The surface that this 66-residue minibinder covers on its target, a DUF3793 family protein from Desulfosporosinus, spans several helices and strands. Leucines, isoleucines and aromatic rings offer nonpolar contact, interspersed with positively charged arginines and lysines.

Target sequence: METSILEDKVIYEQLSEICDWLHKNLYYDGYLIRLLDLIGATMVGVKPAELLKIPISEGERKNLALEELKIYFSRDKNIKLREIKKQNGRVQVLFYHSTSLENTLCNKTNLRFLRGLGYPFKDVLGYIGHPSLKLIKINGWKIYGSEKLSNKRYESFLQARTKVRELIYPLANYH

Starting binder: NDDLFSPESDRRFDNEMGFPPSEAFLELARFFSGSSMSPDEYLARLRANIDSLIAEATDEELEELR

Predicted complex (target, then binder):
Amino acid sequence: METSILEDKVIYEQLSEICDWLHKNLYYDGYLIRLLDLIGATMVGVKPAELLKIPISEGERKNLALEELKIYFSRDKNIKLREIKKQNGRVQVLFYHSTSLENTLCNKTNLRFLRGLGYPFKDVLGYIGHPSLKLIKINGWKIYGSEKLSNKRYESFLQARTKVRELIYPLANYH
Amino acid sequence: NDDLFSPESDRRFDNEMGFPPSEAFLELARFFSGSSMSPDEYLARLRANIDSLIAEATDEELEELR
């Protein structure tokens, strides 16, 4: 969380490069713009990773878009894609910000999977079943115990996604 | 409604992609561990090891529990 937020100028340059590349290679893909928005907090390193279940439609467009993103991000040092599994007409894909995920996993214990999505440790323990942690609300994820940290974390994810949307919206309309 | 980012369009697209993922940390844990356990079995294993997880937490993570 600390030190994982990039400066606006760096964020804009990264988003602009990705969007320009996608527009030149795909020509008409609001789907890809929507996908960039959905993983926005991860793209800027605020959230270490995002896990999506992307439909493998019998239509070709969604599969083609995912393959094009794999090609683009194979050159990118900040965002990585990793296919986890294919099941029930969907492919489960992990998008992660390599620097932010590495910082989150720097403690080399069994906690790396608990930290991978950037949720507060207490909320993951509550989900697992810690007897002293009670579910108090659902906002992005199940929030347990005290809500102050979780509200702040949610607000940071939301702000990052909104910032990314504000930056990509003009690029989507430019052409 | 043709707005690329309307509330209805957001809701539809997020649902199509499985966002927010309801079991994401379990899937990550199973993926990195290489486990073939069912999600319920893996969750039960995590539950049985909560004290070990807390013992390995950072000071910042322990602060969250107060």
């Amino acid at each position: 969380m600390e030190t994982s937020i990039l400066e606006d100028k760096v964020i804009y340059e990264q988003l602009s490069e990705i969007c320009d590349w996608l527009h030149k290679n795909l020509y008409y893909d609001g789907y890809l713009i929507r996908l960039l928005d959905l993983i926005g907090a991860t793209m800027v390193g605020v959230k270490p990773a995002e896990l999506l279940k992307i439909p493998i439609s019998e239509g070709e467009r969604k599969n083609l878009a995912l393959e094009e993103l794999k090609i683009y991000f194979s050159r990118d040092k900040n965002i990585k894609l990793r296919e986890i599994k294919k099941q029930n007409g969907r492919v489960q894909v992990l998008f992660y910000h390599s620097t932010s995920l590495e910082n989150t996993l720097c403690n080399k214990t069994n906690l790396r999977f608990l930290r991978g999505l950037g949720y507060p440790f207490k909320d993951v323990l509550g989900y697992i079943g810690h007897p002293s942690l009670k579910l108090i609300k659902i906002n992005g994820w199940k929030i347990y115990g005290s809500e102050k940290l979780s509200n702040k974390r949610y607000e940071s994810f939301l702000q990052a996604r909104t910032k990314v949307r504000e930056l990509i919206y003009p690029l989507a309309n430019y052409h | 409604n043709d707005d690329l980012f309307s509330p209805e369009s957001d809701r539809r697209f997020d649902n199509e992609m499985g966002f927010p993922p309801s079991e994401a940390f379990l899937e990550l844990a199973r993926f990195f561990s290489g486990s073939s356990m069912s999600p319920d079995e893996y969750l039960a294993r995590l539950r049985a090891n909560i004290d070990s997880l807390i013992a390995e937490a950072t000071d910042e993570e322990l602060e969250e529990l107060r």

All structures and outcomes here are computed predictions, and none has been confirmed by experiment. Each step makes one or more replacements in the template, the best binder so far, and is judged against it.

The first step, N1Q, alters the binder's amino-terminal residue, which has no lasting contact with the target. Predicted binding is unchanged, and the template stays. The longer glutamine finds no partner either.

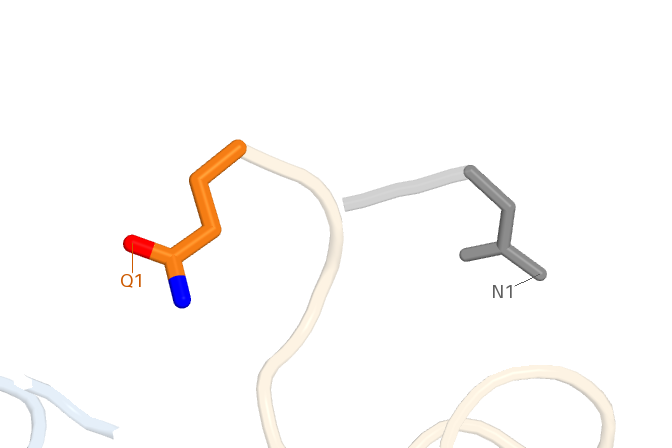
N1Q, with the old side chain gray and the new one orange; target residues, blue in close-ups, are too distant to be drawn here. Here and below, any dashes link polar atoms that lie close in one sampled model; the discussion ignores those that don't recur across predictions.

L4H/E61R changes both ends of the binder. Loop residue L4 rests against target I33, R34 and A172, while E61, in helix 4, touches target F121 and forms a salt bridge with R115. The variant ranks lower. Histidine keeps only the backbone hydrogen bond to target R34, and arginine merely grazes F121. Lost packing and lost charge pairing may both contribute.

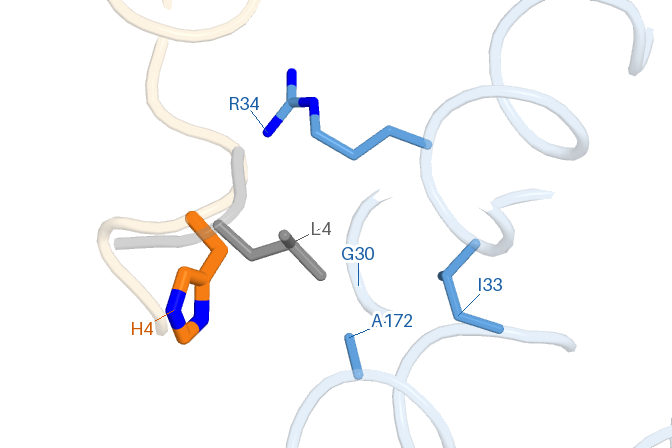
L4H beside target G30, I33, R34 and A172.

In A24M/I50T, the helix 2 alanine starts against target L51, and the helix 3 isoleucine against I128 and H130. Predicted binding is reduced. Methionine reaches no new partner, and threonine shifts to target L125. A smaller, polar residue may suit position 50 poorly, although its effect is not isolated.

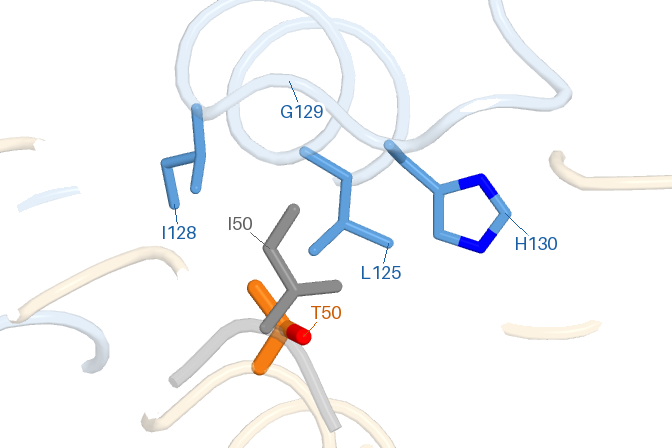
I50T with target L125, I128, G129 and H130.

Next comes F13Y/R47K. In helix 1, F13 lies among target Y31, R34, L35 and L38; in helix 3, R47 leans on target I128 and hydrogen-bonds to its backbone. Predicted binding is improved, and this design becomes the template. Tyrosine retains only target R34, and lysine meets G129, while binder F19 leaves target L38 for the strand residues L51, K53 and Q92. The gain may come from this rearrangement, but neither replacement can be credited alone.

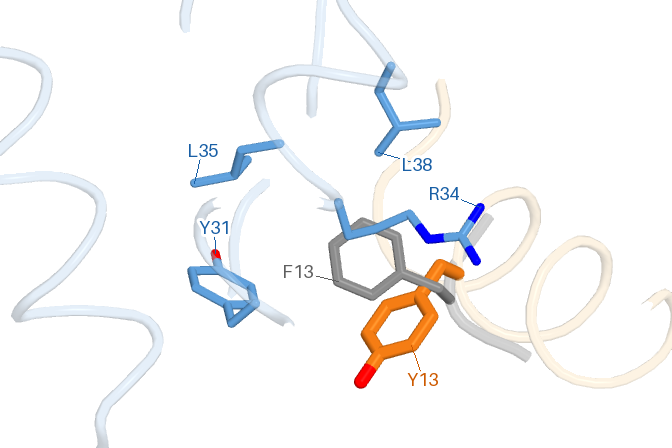
F13Y among target Y31, R34, L35 and L38.

F19M/A29S replaces that repositioned loop phenylalanine and a helix 2 alanine that just brushes target N110 and F113. The pair ranks level with the template and is not kept. Methionine covers the same strand residues, and serine touches target F113, suggesting that a flexible nonpolar chain can stand in for the ring at 19.

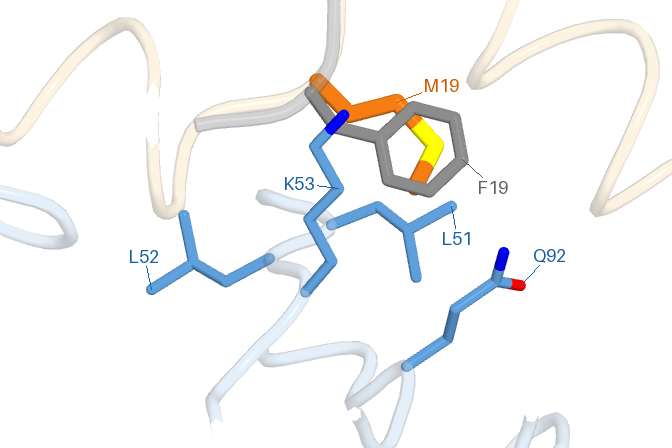
F19M against target L51, L52, K53 and Q92.

Two loop positions change in L4V/A57I: L4 now contacts target G30 and I33, and A57 contacts target F121. This design ranks lower. Valine preserves the backbone hydrogen bond to target R34 but loses the packing, whereas isoleucine adds target L111. Valine may be too short, or the added bulk at 57 may disturb its neighbours.

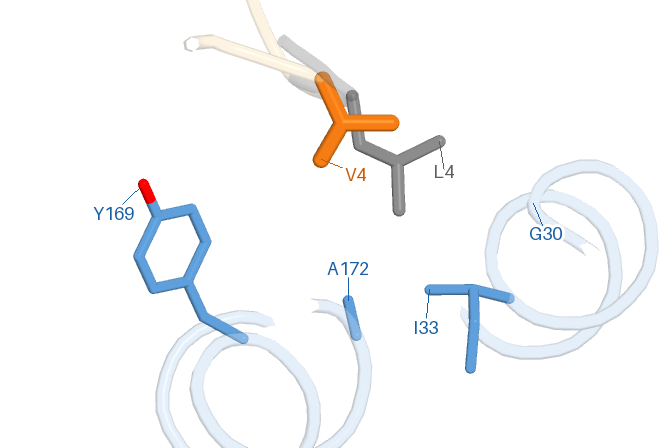
L4V near target G30, I33, Y169 and A172.

L43F/E61Y introduces rings in place of the helix 3 leucine lying on target Y127 and I128 and the glutamate paired with target R115. Predicted binding is sharply reduced. Phenylalanine keeps the leucine's partners. Tyrosine touches target R115 and F121 and hydrogen-bonds to the R115 backbone, but cannot form a salt bridge. The missing charge and the extra bulk are both plausible costs.

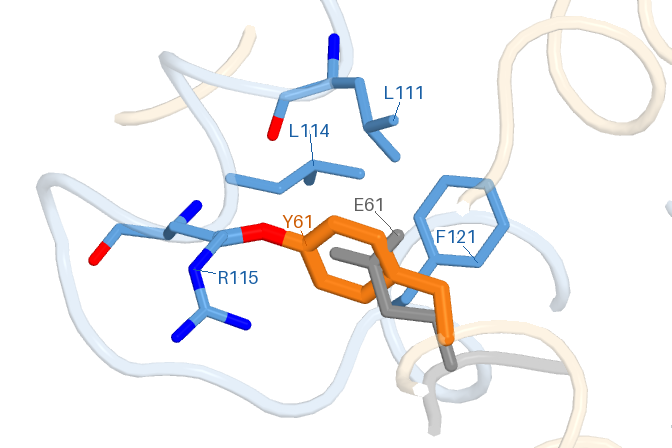
E61Y with target L111, L114, R115 and F121.

The following step, L53I, moves the branch point of a helix 3 side chain that touches target L125. The ranking holds steady, so leucine stays. Isoleucine meets target L111 and F121 instead, apparently an even trade of nonpolar contacts.

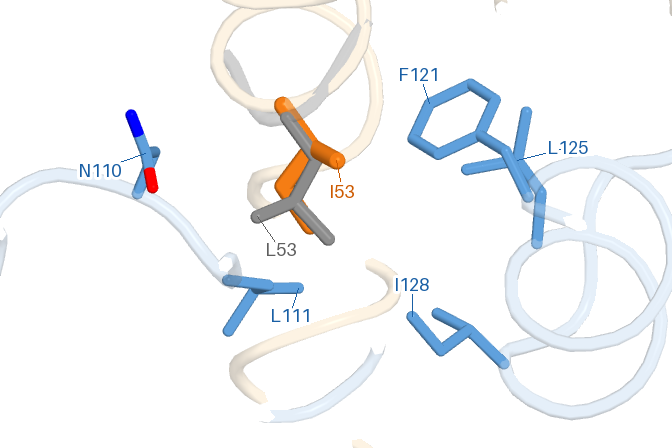
L53I amid target N110, L111, F121, L125 and I128.

L43F/E56R revisits the leucine on target Y127 and I128, together with a helix 3 glutamate resting on target L111. The result ranks below the template. Phenylalanine again keeps the same partners, and arginine moves to target T109. As in the earlier L43F design, binder K47 loses target G129, hinting that the ring displaces the helix.

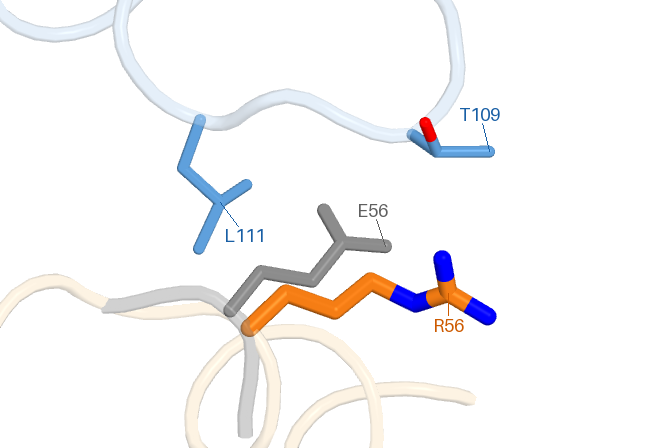
E56R beside target T109 and L111.

E16L replaces a helix 1 glutamate whose backbone hydrogen-bonds to target R90. Predicted binding is essentially unchanged, and the template stands. The bond survives, as expected of a backbone interaction, and new contact with target P55 brings no evident benefit.

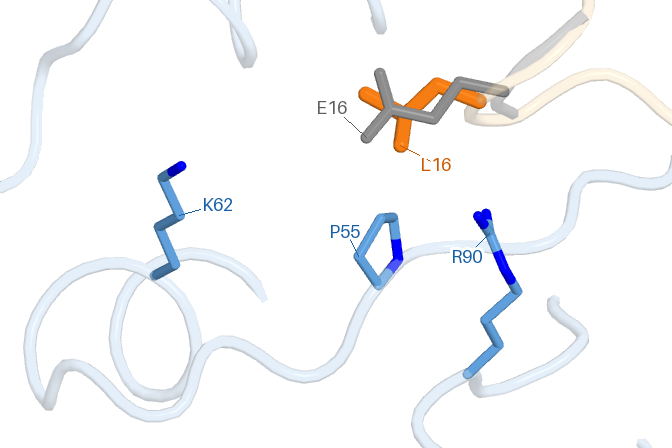
E16L with target P55, K62 and R90.

In L43F/E61Q, the leucine on target Y127 and I128 changes alongside the glutamate that bridges to target R115. A reduction in predicted binding follows. The ring retains its partners, and binder K47 once more loses target G129. Glutamine, close to glutamate in size but neutral, holds target F121 and releases R115. Either replacement could be responsible.

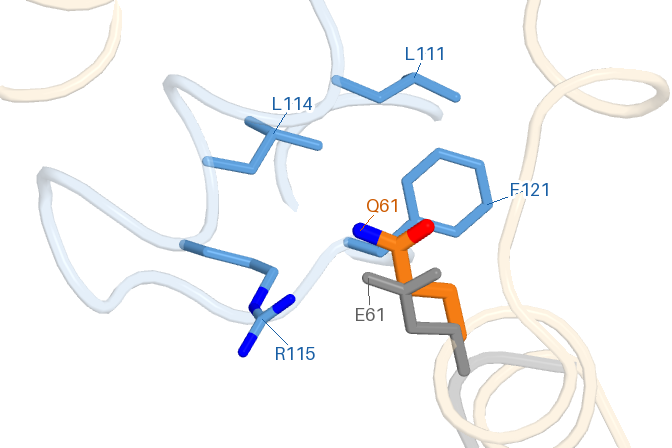
E61Q near target L111, L114, R115 and F121.

E61R alone reverses the charge of the residue contacting target R115 and F121. It ranks lower. Arginine makes no stable contact, probably because target R115 repels it, and binder L65 loses target K122 and L125. Binder E60 takes up a salt bridge with R115, evidently without making up the loss.

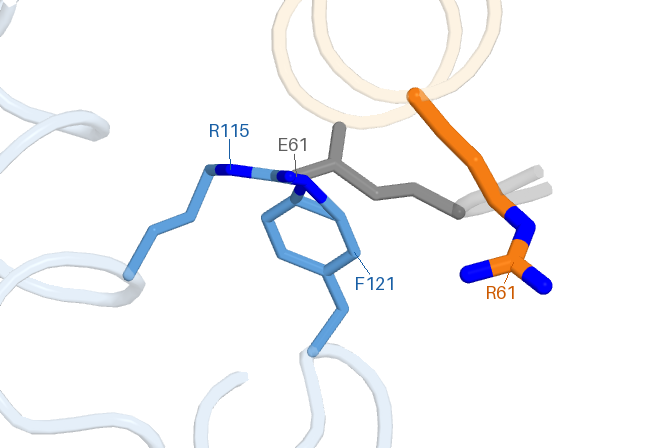
E61R with target R115 and F121.

F32M removes a helix 2 ring nestled among target I84, L94, L105 and F113. Predicted binding is about the same, and phenylalanine is retained. Methionine keeps only target L105, and binder L28 also sheds contacts, so the contacts do not explain this tolerance.

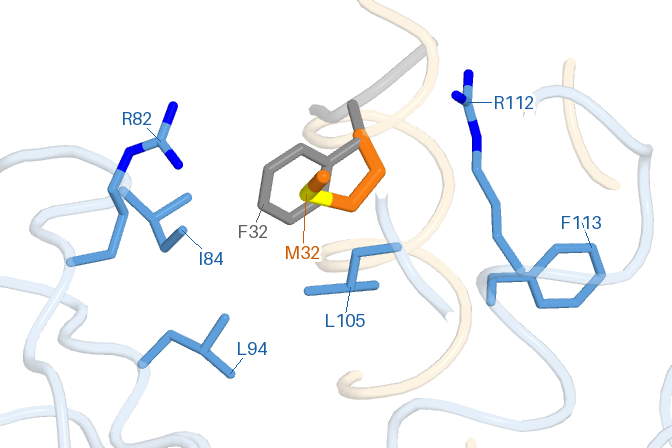
F32M among target R82, I84, L94, L105, R112 and F113.

I50L/T58D involves the isoleucine touching target L125, I128 and H130 and a loop threonine at the fringe of target R115. The design ranks alongside the template and is set aside. Leucine gives up target L125, while aspartate forms a salt bridge with R115. The two effects may cancel, or both may be small.

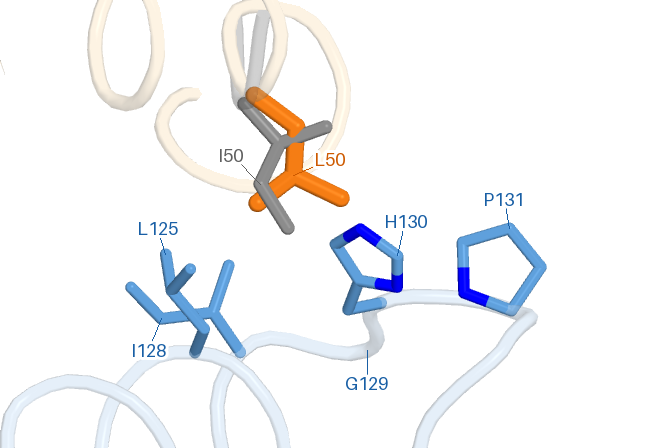
I50L beside target L125, I128, G129, H130 and P131.

S22D puts a charge on a helix 2 position where serine touches target Y127. Predicted binding is unchanged, leaving the template as it is. Aspartate keeps that contact and pairs with target K142, an attraction perhaps offset by the cost of stripping water from the charges.

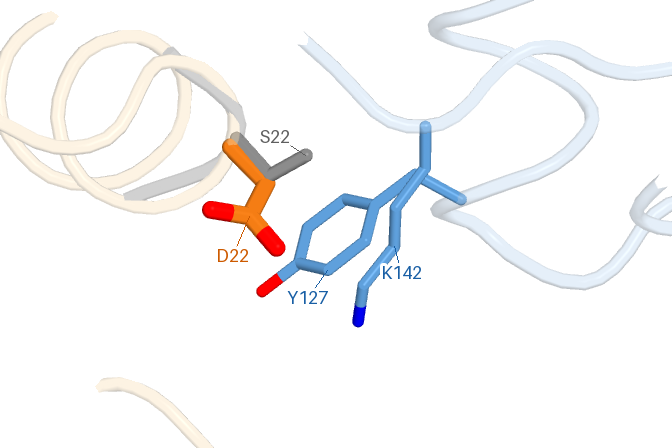
S22D with target Y127 and K142.

S22Q exchanges the same serine, still against target Y127, for a longer, neutral amide. The variant ranks higher and becomes the template. Glutamine lies along target Y127, W141 and K142 and hydrogen-bonds to the backbones of D123 and K142. Its advantage probably lies in combining greater reach than serine or aspartate with the ability to donate hydrogen bonds, which aspartate lacks.

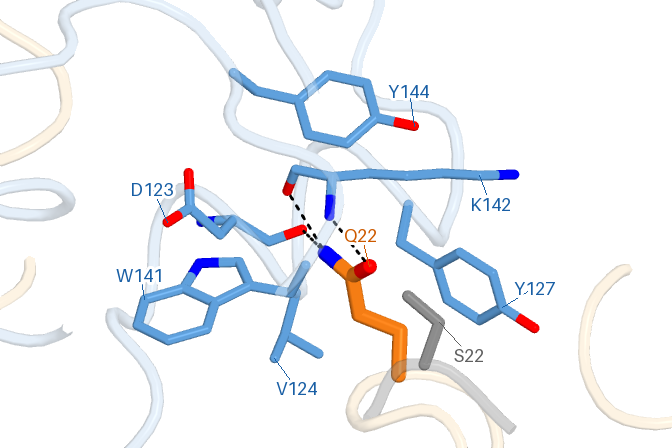
S22Q amid target D123, V124, Y127, W141, K142 and Y144.

E64Q neutralizes a helix 4 glutamate that contacts target P120, F121, K122 and L149 and hydrogen-bonds to the F121 and K122 backbones. The ranking does not appreciably move, and glutamate stays. Glutamine preserves these interactions except the one with target P120, so hydrogen bonding seems to matter more here than charge.

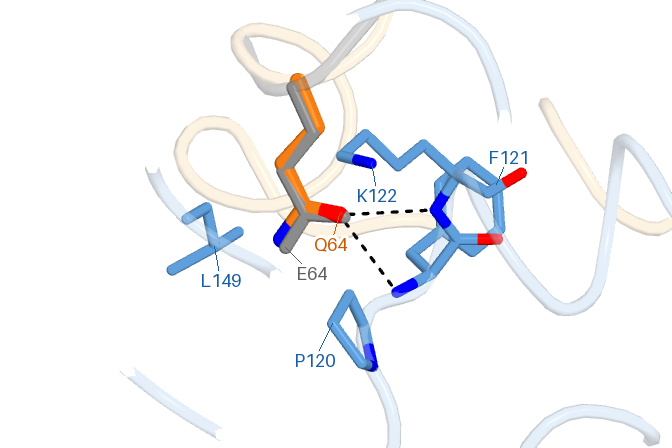
E64Q against target P120, F121, K122 and L149.

The best design overall carries F13Y/S22Q/R47K. It ranks far higher than the starting binder, and its interface is predicted with confidence.

Final sequence: NDDLFSPESDRRYDNEMGFPPQEAFLELARFFSGSSMSPDEYLARLKANIDSLIAEATDEELEELR

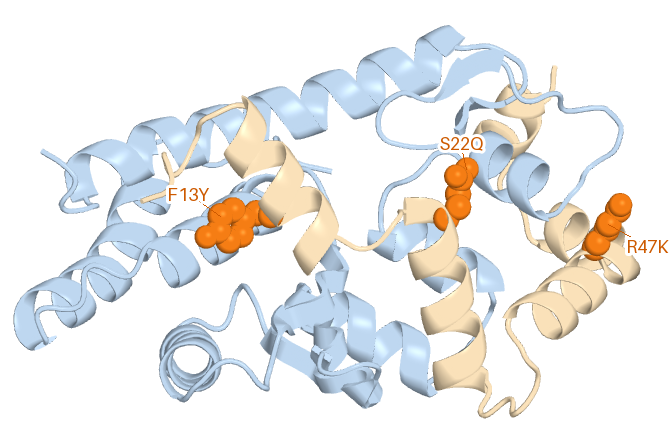
The final complex, with the target pale blue, the binder pale orange and the side chains of F13Y, S22Q and R47K as orange spheres.

The predictions favor a broad nonpolar interface supported by well-placed polar groups. Binder F25 and L28 cover the region of target F113, helix 3 lies along target L125, Y127 and I128, and binder L4, F5 and M17 cover the helix bearing target R34. Binder D10, D14 and E27 pair with basic target residues, though none was varied.

The clearest preferences are glutamine at binder position 22, reaching the target backbone, and glutamate at 61, facing target R115. Binder Y13 and K47 are favored as a pair. Similar nonpolar side chains appear acceptable at 19, 32, 50 and 53, as does an amide at 64, while added salt bridges at 22 and 58 bring no evident predicted gain. A positive charge at 61 is best avoided. With less certainty, because they were tried only in pairs, the predictions also disfavor a neutral residue at 61, histidine or valine at 4, phenylalanine at 43 and threonine at 50.